Designing a nanobody against a putative quinol monooxygenase

The target is a putative quinol monooxygenase from Chloracidobacterium: MTPDGPVAIMVRLTARPGCEEKVLGAVSALIEPIRQHPHCLYYDFHVRADDPACFVSYEVWTSLENFRTHLASPFIAALQESARELLEYPLAYDILYSVKPARAGETVPFAEGTQLS

The starting nanobody, numbered sequentially along its chain, is: QVQLQESGGGLVQAGGSLRLSCAASGGTSSIKTMAWFRQAPGKAREFAAGIDIDVGLTDYEDSVKGRFTISRDNAKNTMYLQMNSLKPEDTAVYYCAANKQNLIFQKKVDEGDFYWGKGTQVTVSS

Backbone model:
Amino acid sequence: MTPDGPVAIMVRLTARPGCEEKVLGAVSALIEPIRQHPHCLYYDFHVRADDPACFVSYEVWTSLENFRTHLASPFIAALQESARELLEYPLAYDILYSVKPARAGETVPFAEGTQLS
Amino acid sequence: QVQLQESGGGLVQAGGSLRLSCAASGGTSSIKTMAWFRQAPGKAREFAAGIDIDVGLTDYEDSVKGRFTISRDNAKNTMYLQMNSLKPEDTAVYYCAANKQNLIFQKKVDEGDFYWGKGTQVTVSS
Repeated sequence: MTPDGPVAIMVRLTARPGCEEKVLGAVSALIEPIRQHPHCLYYDFHVRADDPACFVSYEVWTSLENFRTHLASPFIAALQESARELLEYPLAYDILYSVKPARAGETVPFAEGTQLS
Repeated sequence: QVQLQESGGGLVQAGGSLRLSCAASGGTSSIKTMAWFRQAPGKAREFAAGIDIDVGLTDYEDSVKGRFTISRDNAKNTMYLQMNSLKPEDTAVYYCAANKQNLIFQKKVDEGDFYWGKGTQVTVSS
């Protein structure tokens, strides 16, 4: 069950106690390099409002295969060592597909009081 | 519910090899991560090796890296751990574990939402 086209990814990180600022610094440094990836359509990291140790990314890649290639890249392999020293748990991710994907060149409409069909 | 069955344990001399198997059943399409943990006598259970199903990214505890290889068959229902150059300190009960989340950088894992097998004994004699 792998739809063609863009895929959204949510990544969750939990910093070890006392490592919150180091994780913040590390994820902040990743944002711009990953945004420059030709197959990355959107990339940002967030801290949970109710848990400063928990960081969540929202990412959109041109395809699941391109996301898989990114994860297997030397860039990600280089990050694996440092991540295990800073994170309480393994990095977790979810693969998401839009319920109603926009067509090529079309902006998904966001109106006040968004209607559900 | 996911059920895991380990096999392939046994007694082996130091320097030898074993191959562990973990057969998964019951809701296996929802499994996104599989791993091997081990528990030496009198010690806490600890991560040994893991594999992410969707990407195939692997990770290993430092003391086994280069000697152990985690893999899956093409059917994605059976995971293996090839253990080479075994040492007496590898003696432990080895547990197969599965998770419904895609997990990466699995060293220092907690035991959160893993499903667990019953374990298989590996004994490495000097």

All structures and effects on binding here are computed predictions, not measurements.

What does Q106F do to the nanobody's binding? Prediction: binding becomes much stronger. In the binder's CDR3 loop, Gln106 only grazes target Pro90, whereas Phe106 hydrogen bonds through its backbone to target Arg84. Binder Lys107 gains hydrogen bonds to the backbone of target Arg84 and Leu87, and the salt bridge to Arg84 passes from binder Asp62 to Asp59, while binder Ile104 and Val109 lose some packing. The ring may help indirectly, by reshaping the loop. This design becomes the incumbent.

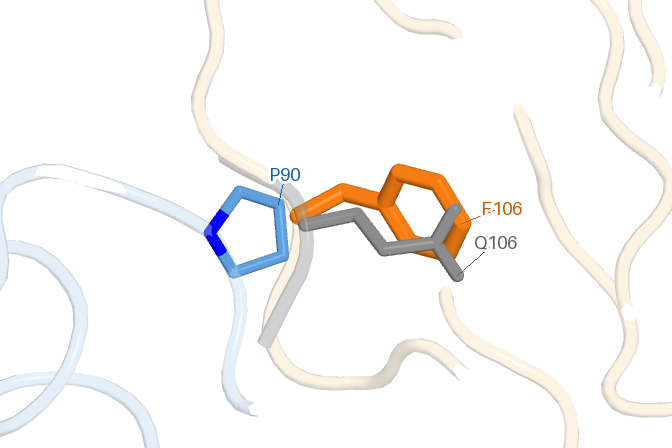
Q106F beside target Pro90, with the old side chain gray, the new one orange and the target blue. Only one of the repeated predictions is pictured each time, with dashes for its possible hydrogen bonds; the text follows the consensus of the predictions, so the two can differ.

Can the N102I design out-bind the incumbent? Prediction: no, it falls far short. Asn102, in the binder's CDR3, rests against Tyr93 on a target strand, and their backbones share a hydrogen bond. With isoleucine, no reliable binding arrangement emerges. A hydrophobic side chain may suit this spot less well than the small polar amide.

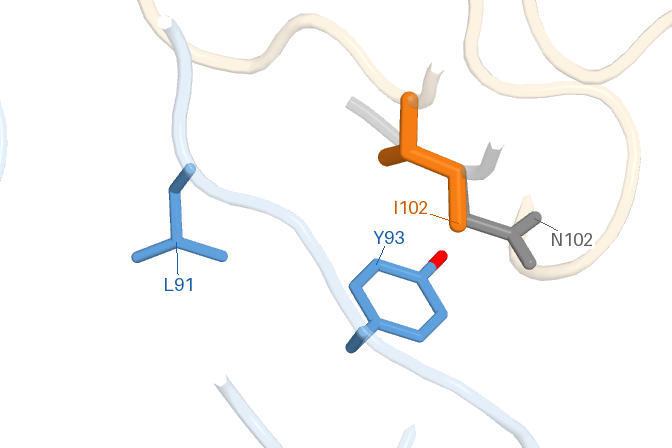
N102I beside target Leu91 and Tyr93.

Is D59Y+N102M a help, a hindrance or neither for binding? Prediction: a large hindrance. The swaps remove binder Asn102 and the carboxylate of Asp59 in CDR2, which hydrogen bonds to target Gln80 and forms a salt bridge with target Arg84. The nanobody can no longer be placed with confidence, and either swap could be responsible.

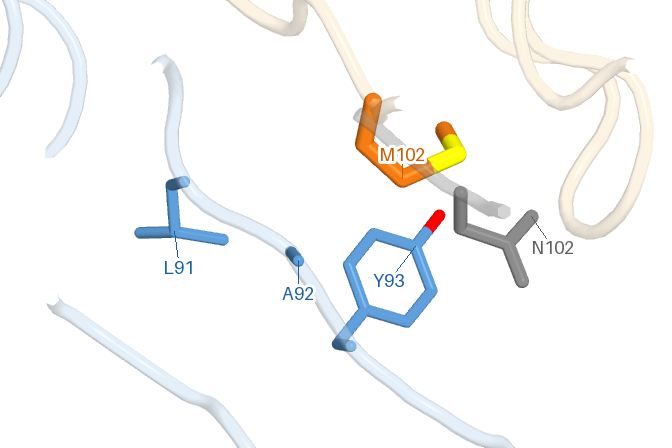
N102M beside target Leu91, Ala92 and Tyr93.

Does V55D make the nanobody a weaker binder? Prediction: yes, much weaker. Val55, in the binder's CDR2, lies against target Phe67 and Arg68, with a backbone hydrogen bond to the latter. Aspartate might seem a natural partner for that arginine, yet the modelled complex becomes uncertain. Partly burying a charge here probably costs more than it returns.

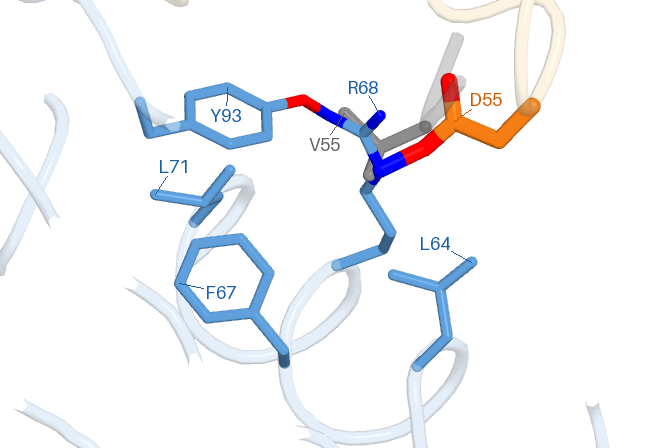
V55D among target Leu64, Phe67, Arg68, Leu71 and Tyr93.

Does N102L hurt binding? Prediction: yes, badly. Leucine is close to asparagine in shape, but it gives no dependable complex, where binder Asn102 pairs with target Tyr93. Together with the isoleucine result, this suggests that the amide's polarity matters more than simply filling the space.

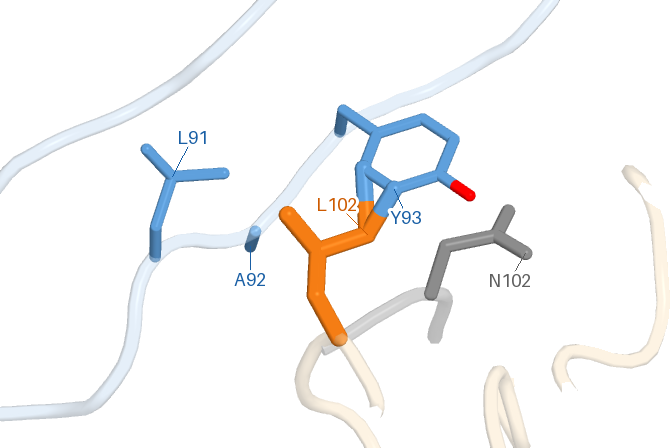
N102L beside target Leu91, Ala92 and Tyr93.

If D59W is the only change to the incumbent, does binding stay the same? Prediction: no, it decreases. Binder Trp59 merely brushes target Gln80, giving up the aspartate's hydrogen bond there and its salt bridge to target Arg84. Binder Asp54 also loses its backbone hydrogen bond to target Arg68. A large neutral ring seems a poor substitute for an acid facing these polar helix residues.

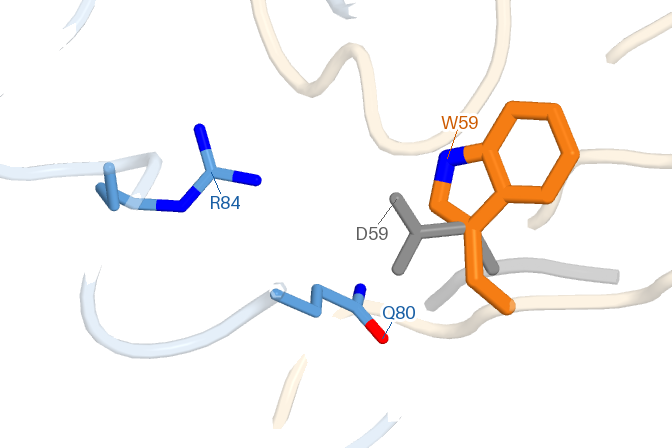
D59W beside target Gln80 and Arg84.

What consequence does D52Y have for binding? Prediction: it becomes much weaker. Asp52, in the binder's CDR2, touches target Tyr93 and hydrogen bonds to it. With tyrosine there, the nanobody's position is unresolved, perhaps because the bulky ring crowds a space suited to a short side chain.

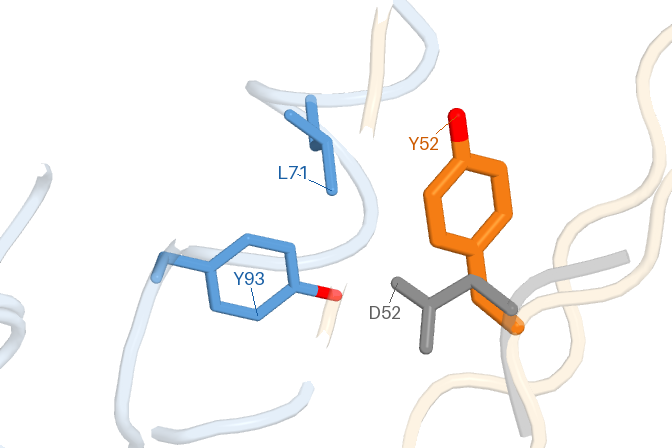
D52Y beside target Leu71 and Tyr93.

Can K107G out-bind the incumbent? Prediction: no, it roughly ties. Binder Lys107 lies along target Glu88, Tyr89 and Pro90 and hydrogen bonds to the backbone of target Arg84 and Leu87, but sits near the like charge of target Arg16. Glycine keeps only a faint touch on Arg84. Binder Phe106 gains contact with Pro90, while binder Asp59 loses its bond to target Gln80. Relief from repulsion may offset the losses. The incumbent stays.

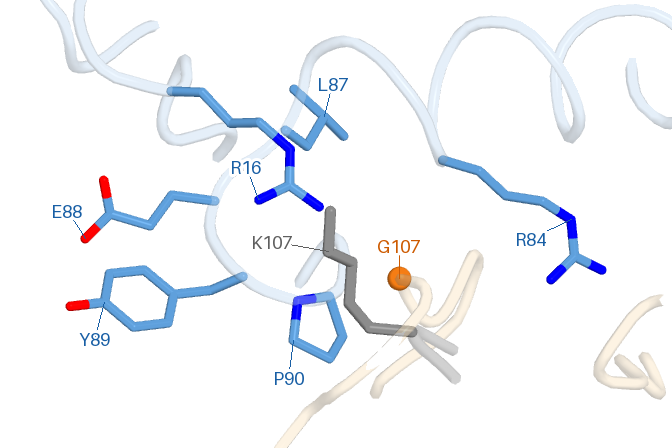
K107G with target Arg16, Arg84 and Leu87 through Pro90.

What is the verdict on L103P: help, hindrance or neither? Prediction: a severe hindrance. Binder Leu103 sits against target Pro90 and Ala92, between the CDR3 residues that pair with the target's backbone. Proline yields no trustworthy complex, plausibly because its ring restricts the backbone and disturbs that pairing.

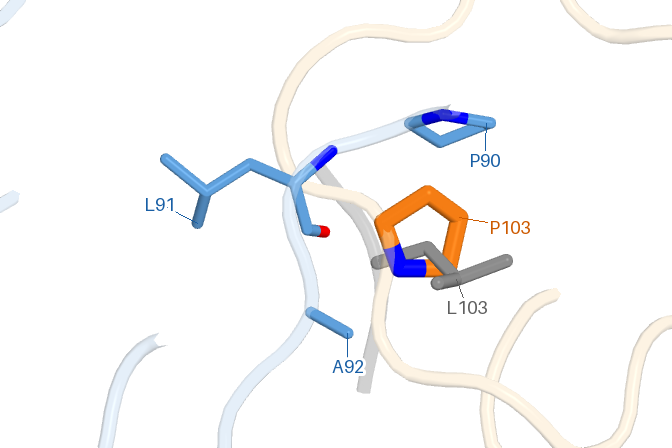
L103P beside target Pro90, Leu91 and Ala92.

Does F105Y+D110N weaken the binder? Prediction: no, binding is about unchanged. In CDR3, binder Tyr105 keeps the phenylalanine's packing with target Gln80, Ala83 and Leu91 but loses Ile76, while binder Asn110 retains little of the aspartate's contact with target Pro90. Binder Phe106 and Glu111 pick up target Pro90 and Tyr89 respectively, and some hydrogen bonds shift or disappear. The changes appear to balance, and the pair is not carried forward.

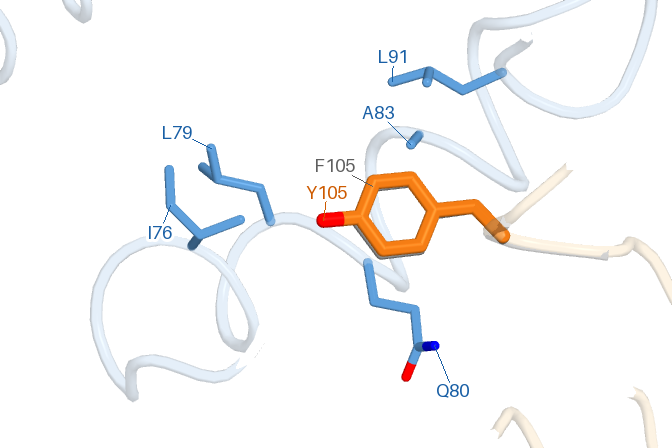
F105Y among target Ile76, Leu79, Gln80, Ala83 and Leu91.

Does L103F hurt binding? Prediction: yes, greatly. Binder Phe103 contacts target Pro90 and Ala92 just as leucine does. The design even adds a salt bridge from binder Asp62 to target Arg84, and binder Gln101 reaches target Arg12 and Ala92. The contacts do not explain the loss.

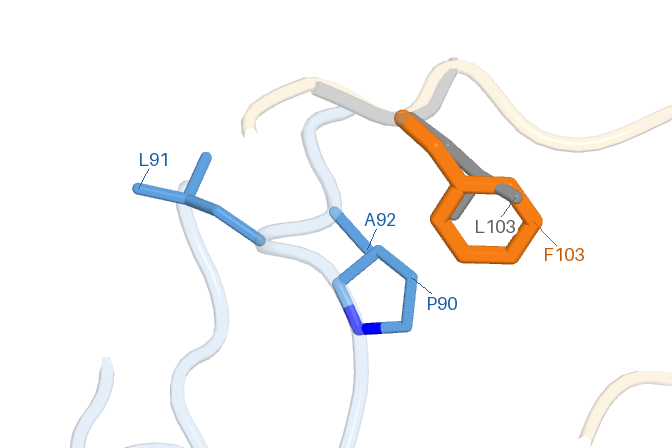
L103F beside target Pro90, Leu91 and Ala92.

With L103N+F106Y as the only difference, does binding hold steady? Prediction: no, it drops sharply. Binder position 103 trades the hydrophobic group facing target Pro90 and Ala92 for an amide, and binder Phe106, whose backbone bonds to target Arg84, gains a hydroxyl. The resulting complex is too uncertain to read, and this design cannot separate the two effects.

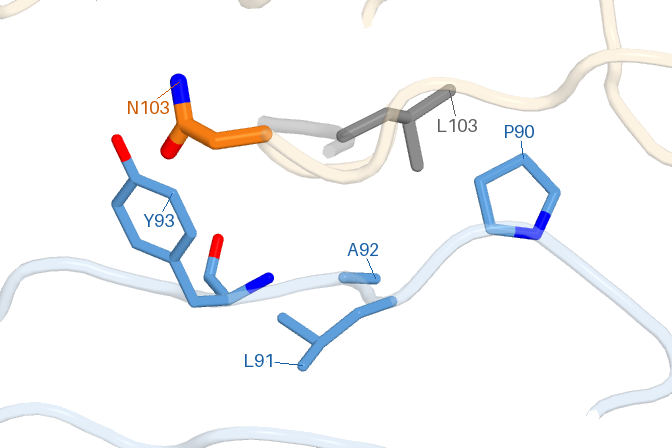
L103N laid onto the earlier design's pose, beside target Pro90 through Tyr93.

What does F105L do to binding? Prediction: essentially nothing. Binder Leu105 still meets target Gln80 and Leu91 but lacks the phenylalanine's reach to target Ile76 and Ala83. Hydrogen bonds from binder Asp59 to Gln80 and from binder Lys107 to target Arg84 also go. This patch seems to accept hydrophobic side chains of different sizes. Phe105 stays in the incumbent.

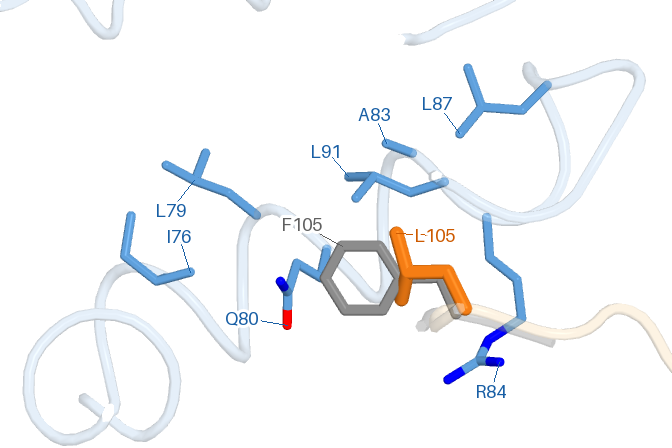
F105L among target residues including Ile76, Gln80, Ala83 and Leu91.

Can V55S beat the incumbent? Prediction: no, it comes out about level. Binder Ser55 touches target Leu71 in place of the valine's partners, Phe67 and Arg68, and binder Asp54 gains a salt bridge with that arginine. Since a small polar residue is tolerated, the trouble with V55D is more likely its charge than the loss of valine. The swap is not kept.

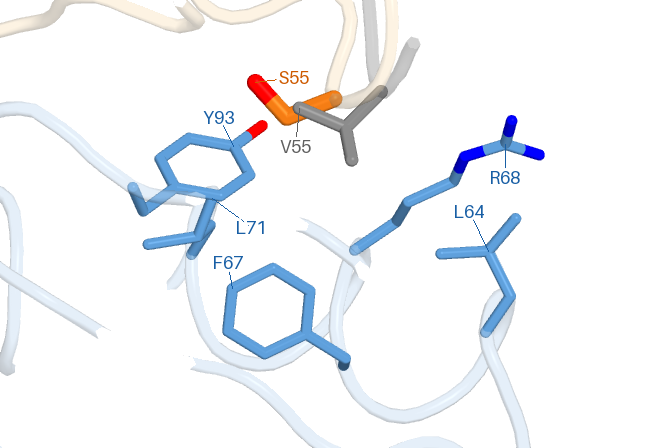
V55S among target Leu64, Phe67, Arg68, Leu71 and Tyr93.

Is D52T a help, a hindrance or neither? Prediction: neither, really. Binder Thr52 preserves the aspartate's hydrogen bond and packing with target Tyr93, suggesting that a short polar side chain suffices without a charge. New contacts with target Leu64, Arg84 and Arg12 come alongside lost hydrogen bonds from binder Asp54 and Lys107. The incumbent is unchanged.

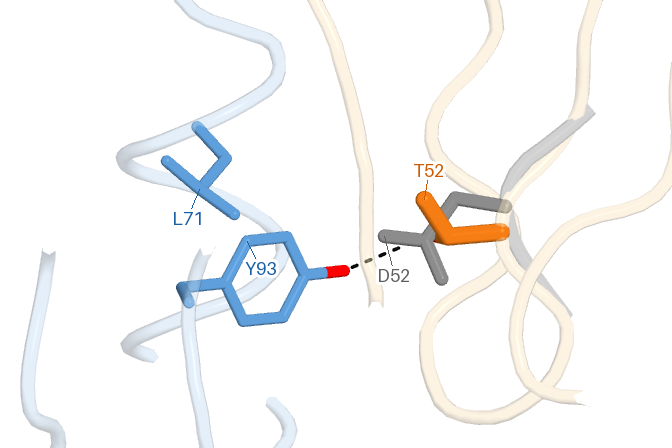
D52T beside target Leu71 and Tyr93.

Does F106Y alone make a weaker binder? Prediction: yes, far weaker. Where binder Phe106 offers a backbone hydrogen bond to target Arg84, Tyr106 lies against target Ala83, Arg84, Leu87 and Pro90, and binder Lys107 loses its bond to the Arg84 backbone. The hydroxyl may be costly to bury or may shift the loop, despite the extra packing. This swap could by itself account for the L103N+F106Y result.

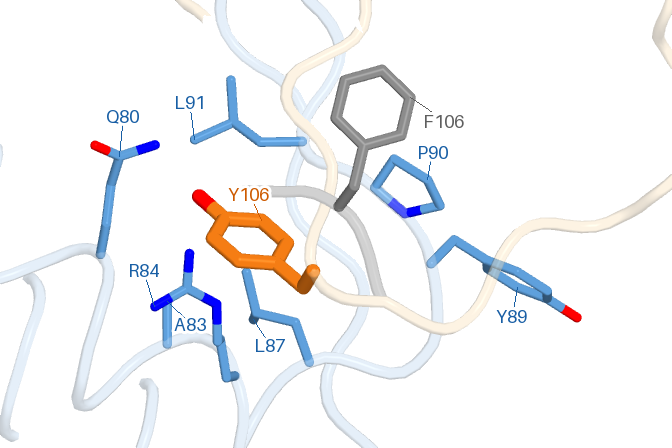
F106Y among target residues including Ala83, Arg84, Leu87 and Pro90.

Does D110N alone hurt binding? Prediction: no, it helps. Binder Asn110 only skims target Pro90, where the aspartate rests against it, but binder Phe106 now meets that proline. Binder Asp62 gains a salt bridge with target Arg84 as binder Lys107 loses its bond to that residue's backbone. Removing the charge may let CDR3 settle better, and the earlier tie suggests that F105Y masks the benefit. This design, Q106F+D110N, becomes the incumbent.

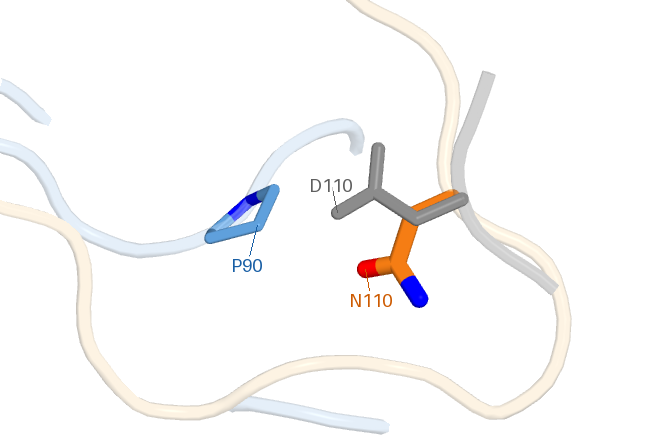
D110N beside target Pro90.

If D52T+L57I is added to the incumbent, does binding remain the same? Prediction: no, it increases. In CDR2, binder Thr52 keeps the aspartate's hold on target Tyr93, and binder Ile57 reaches target Leu71 as well as the leucine's partner, Ala72. Binder Val55 moves from Leu71 to target Leu64, and binder Lys65 and Asn102 gain hydrogen bonds to target Gln80 and the Tyr93 backbone, while binder Asp54 lets go of target Arg68 and Ile95. Isoleucine may fit the helix better, since D52T only ties on the previous incumbent, but L57I is never tested alone. Both swaps are kept.

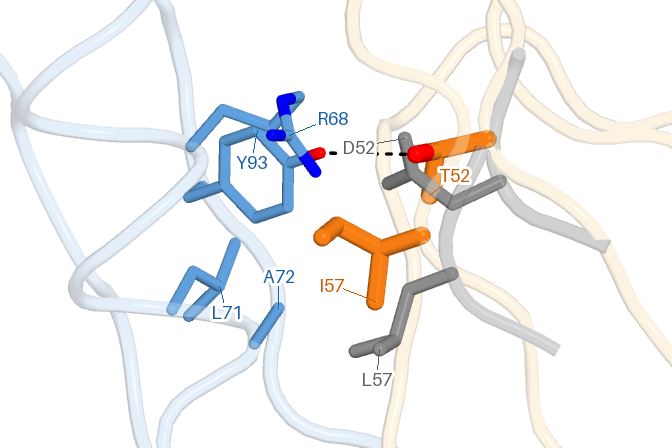
D52T+L57I with target Arg68, Leu71, Ala72 and Tyr93.

The best design overall is D52T+L57I+Q106F+D110N, predicted to bind far better than the start, with a confidently modelled interface: QVQLQESGGGLVQAGGSLRLSCAASGGTSSIKTMAWFRQAPGKAREFAAGITIDVGITDYEDSVKGRFTISRDNAKNTMYLQMNSLKPEDTAVYYCAANKQNLIFFKKVNEGDFYWGKGTQVTVSS

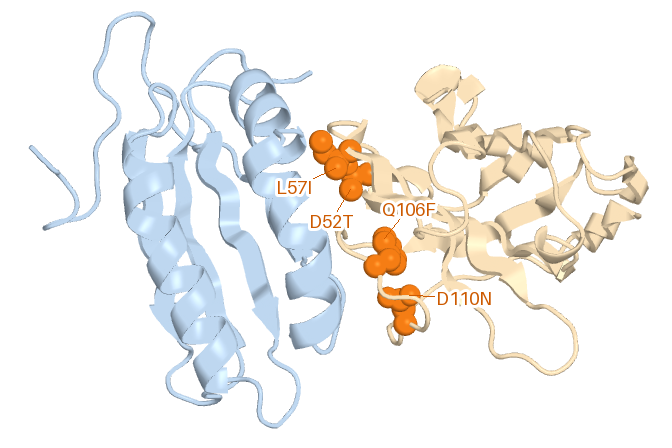
The final complex, with the target pale blue, the binder pale orange and side chains that differ from the start as orange spheres.

The predictions favor a binder whose CDR3 pairs backbone to backbone with target Leu91 and Tyr93, through binder Ile104 and Asn102. Within that loop they prefer asparagine at 102, leucine at 103, phenylalanine at 106 and neutral asparagine over aspartate at 110. Binder position 105, which lies between a target helix and Leu91, accepts leucine as well as phenylalanine, and 107 tolerates glycine.

In the binder's CDR2, they favor a short hydrogen-bonding residue at 52 facing target Tyr93 and a small uncharged one at 55. Isoleucine at 57, paired with threonine at 52, suits target Leu71 and Ala72, and an acid at 59 suits target Gln80 and Arg84.

The binder changes predicted to cost the most are bulky aromatics at 52 or 59, aspartate at 55, hydrophobic replacements at 102, proline or phenylalanine at 103, and tyrosine at 106. The last two are worth avoiding even though their models gain contacts.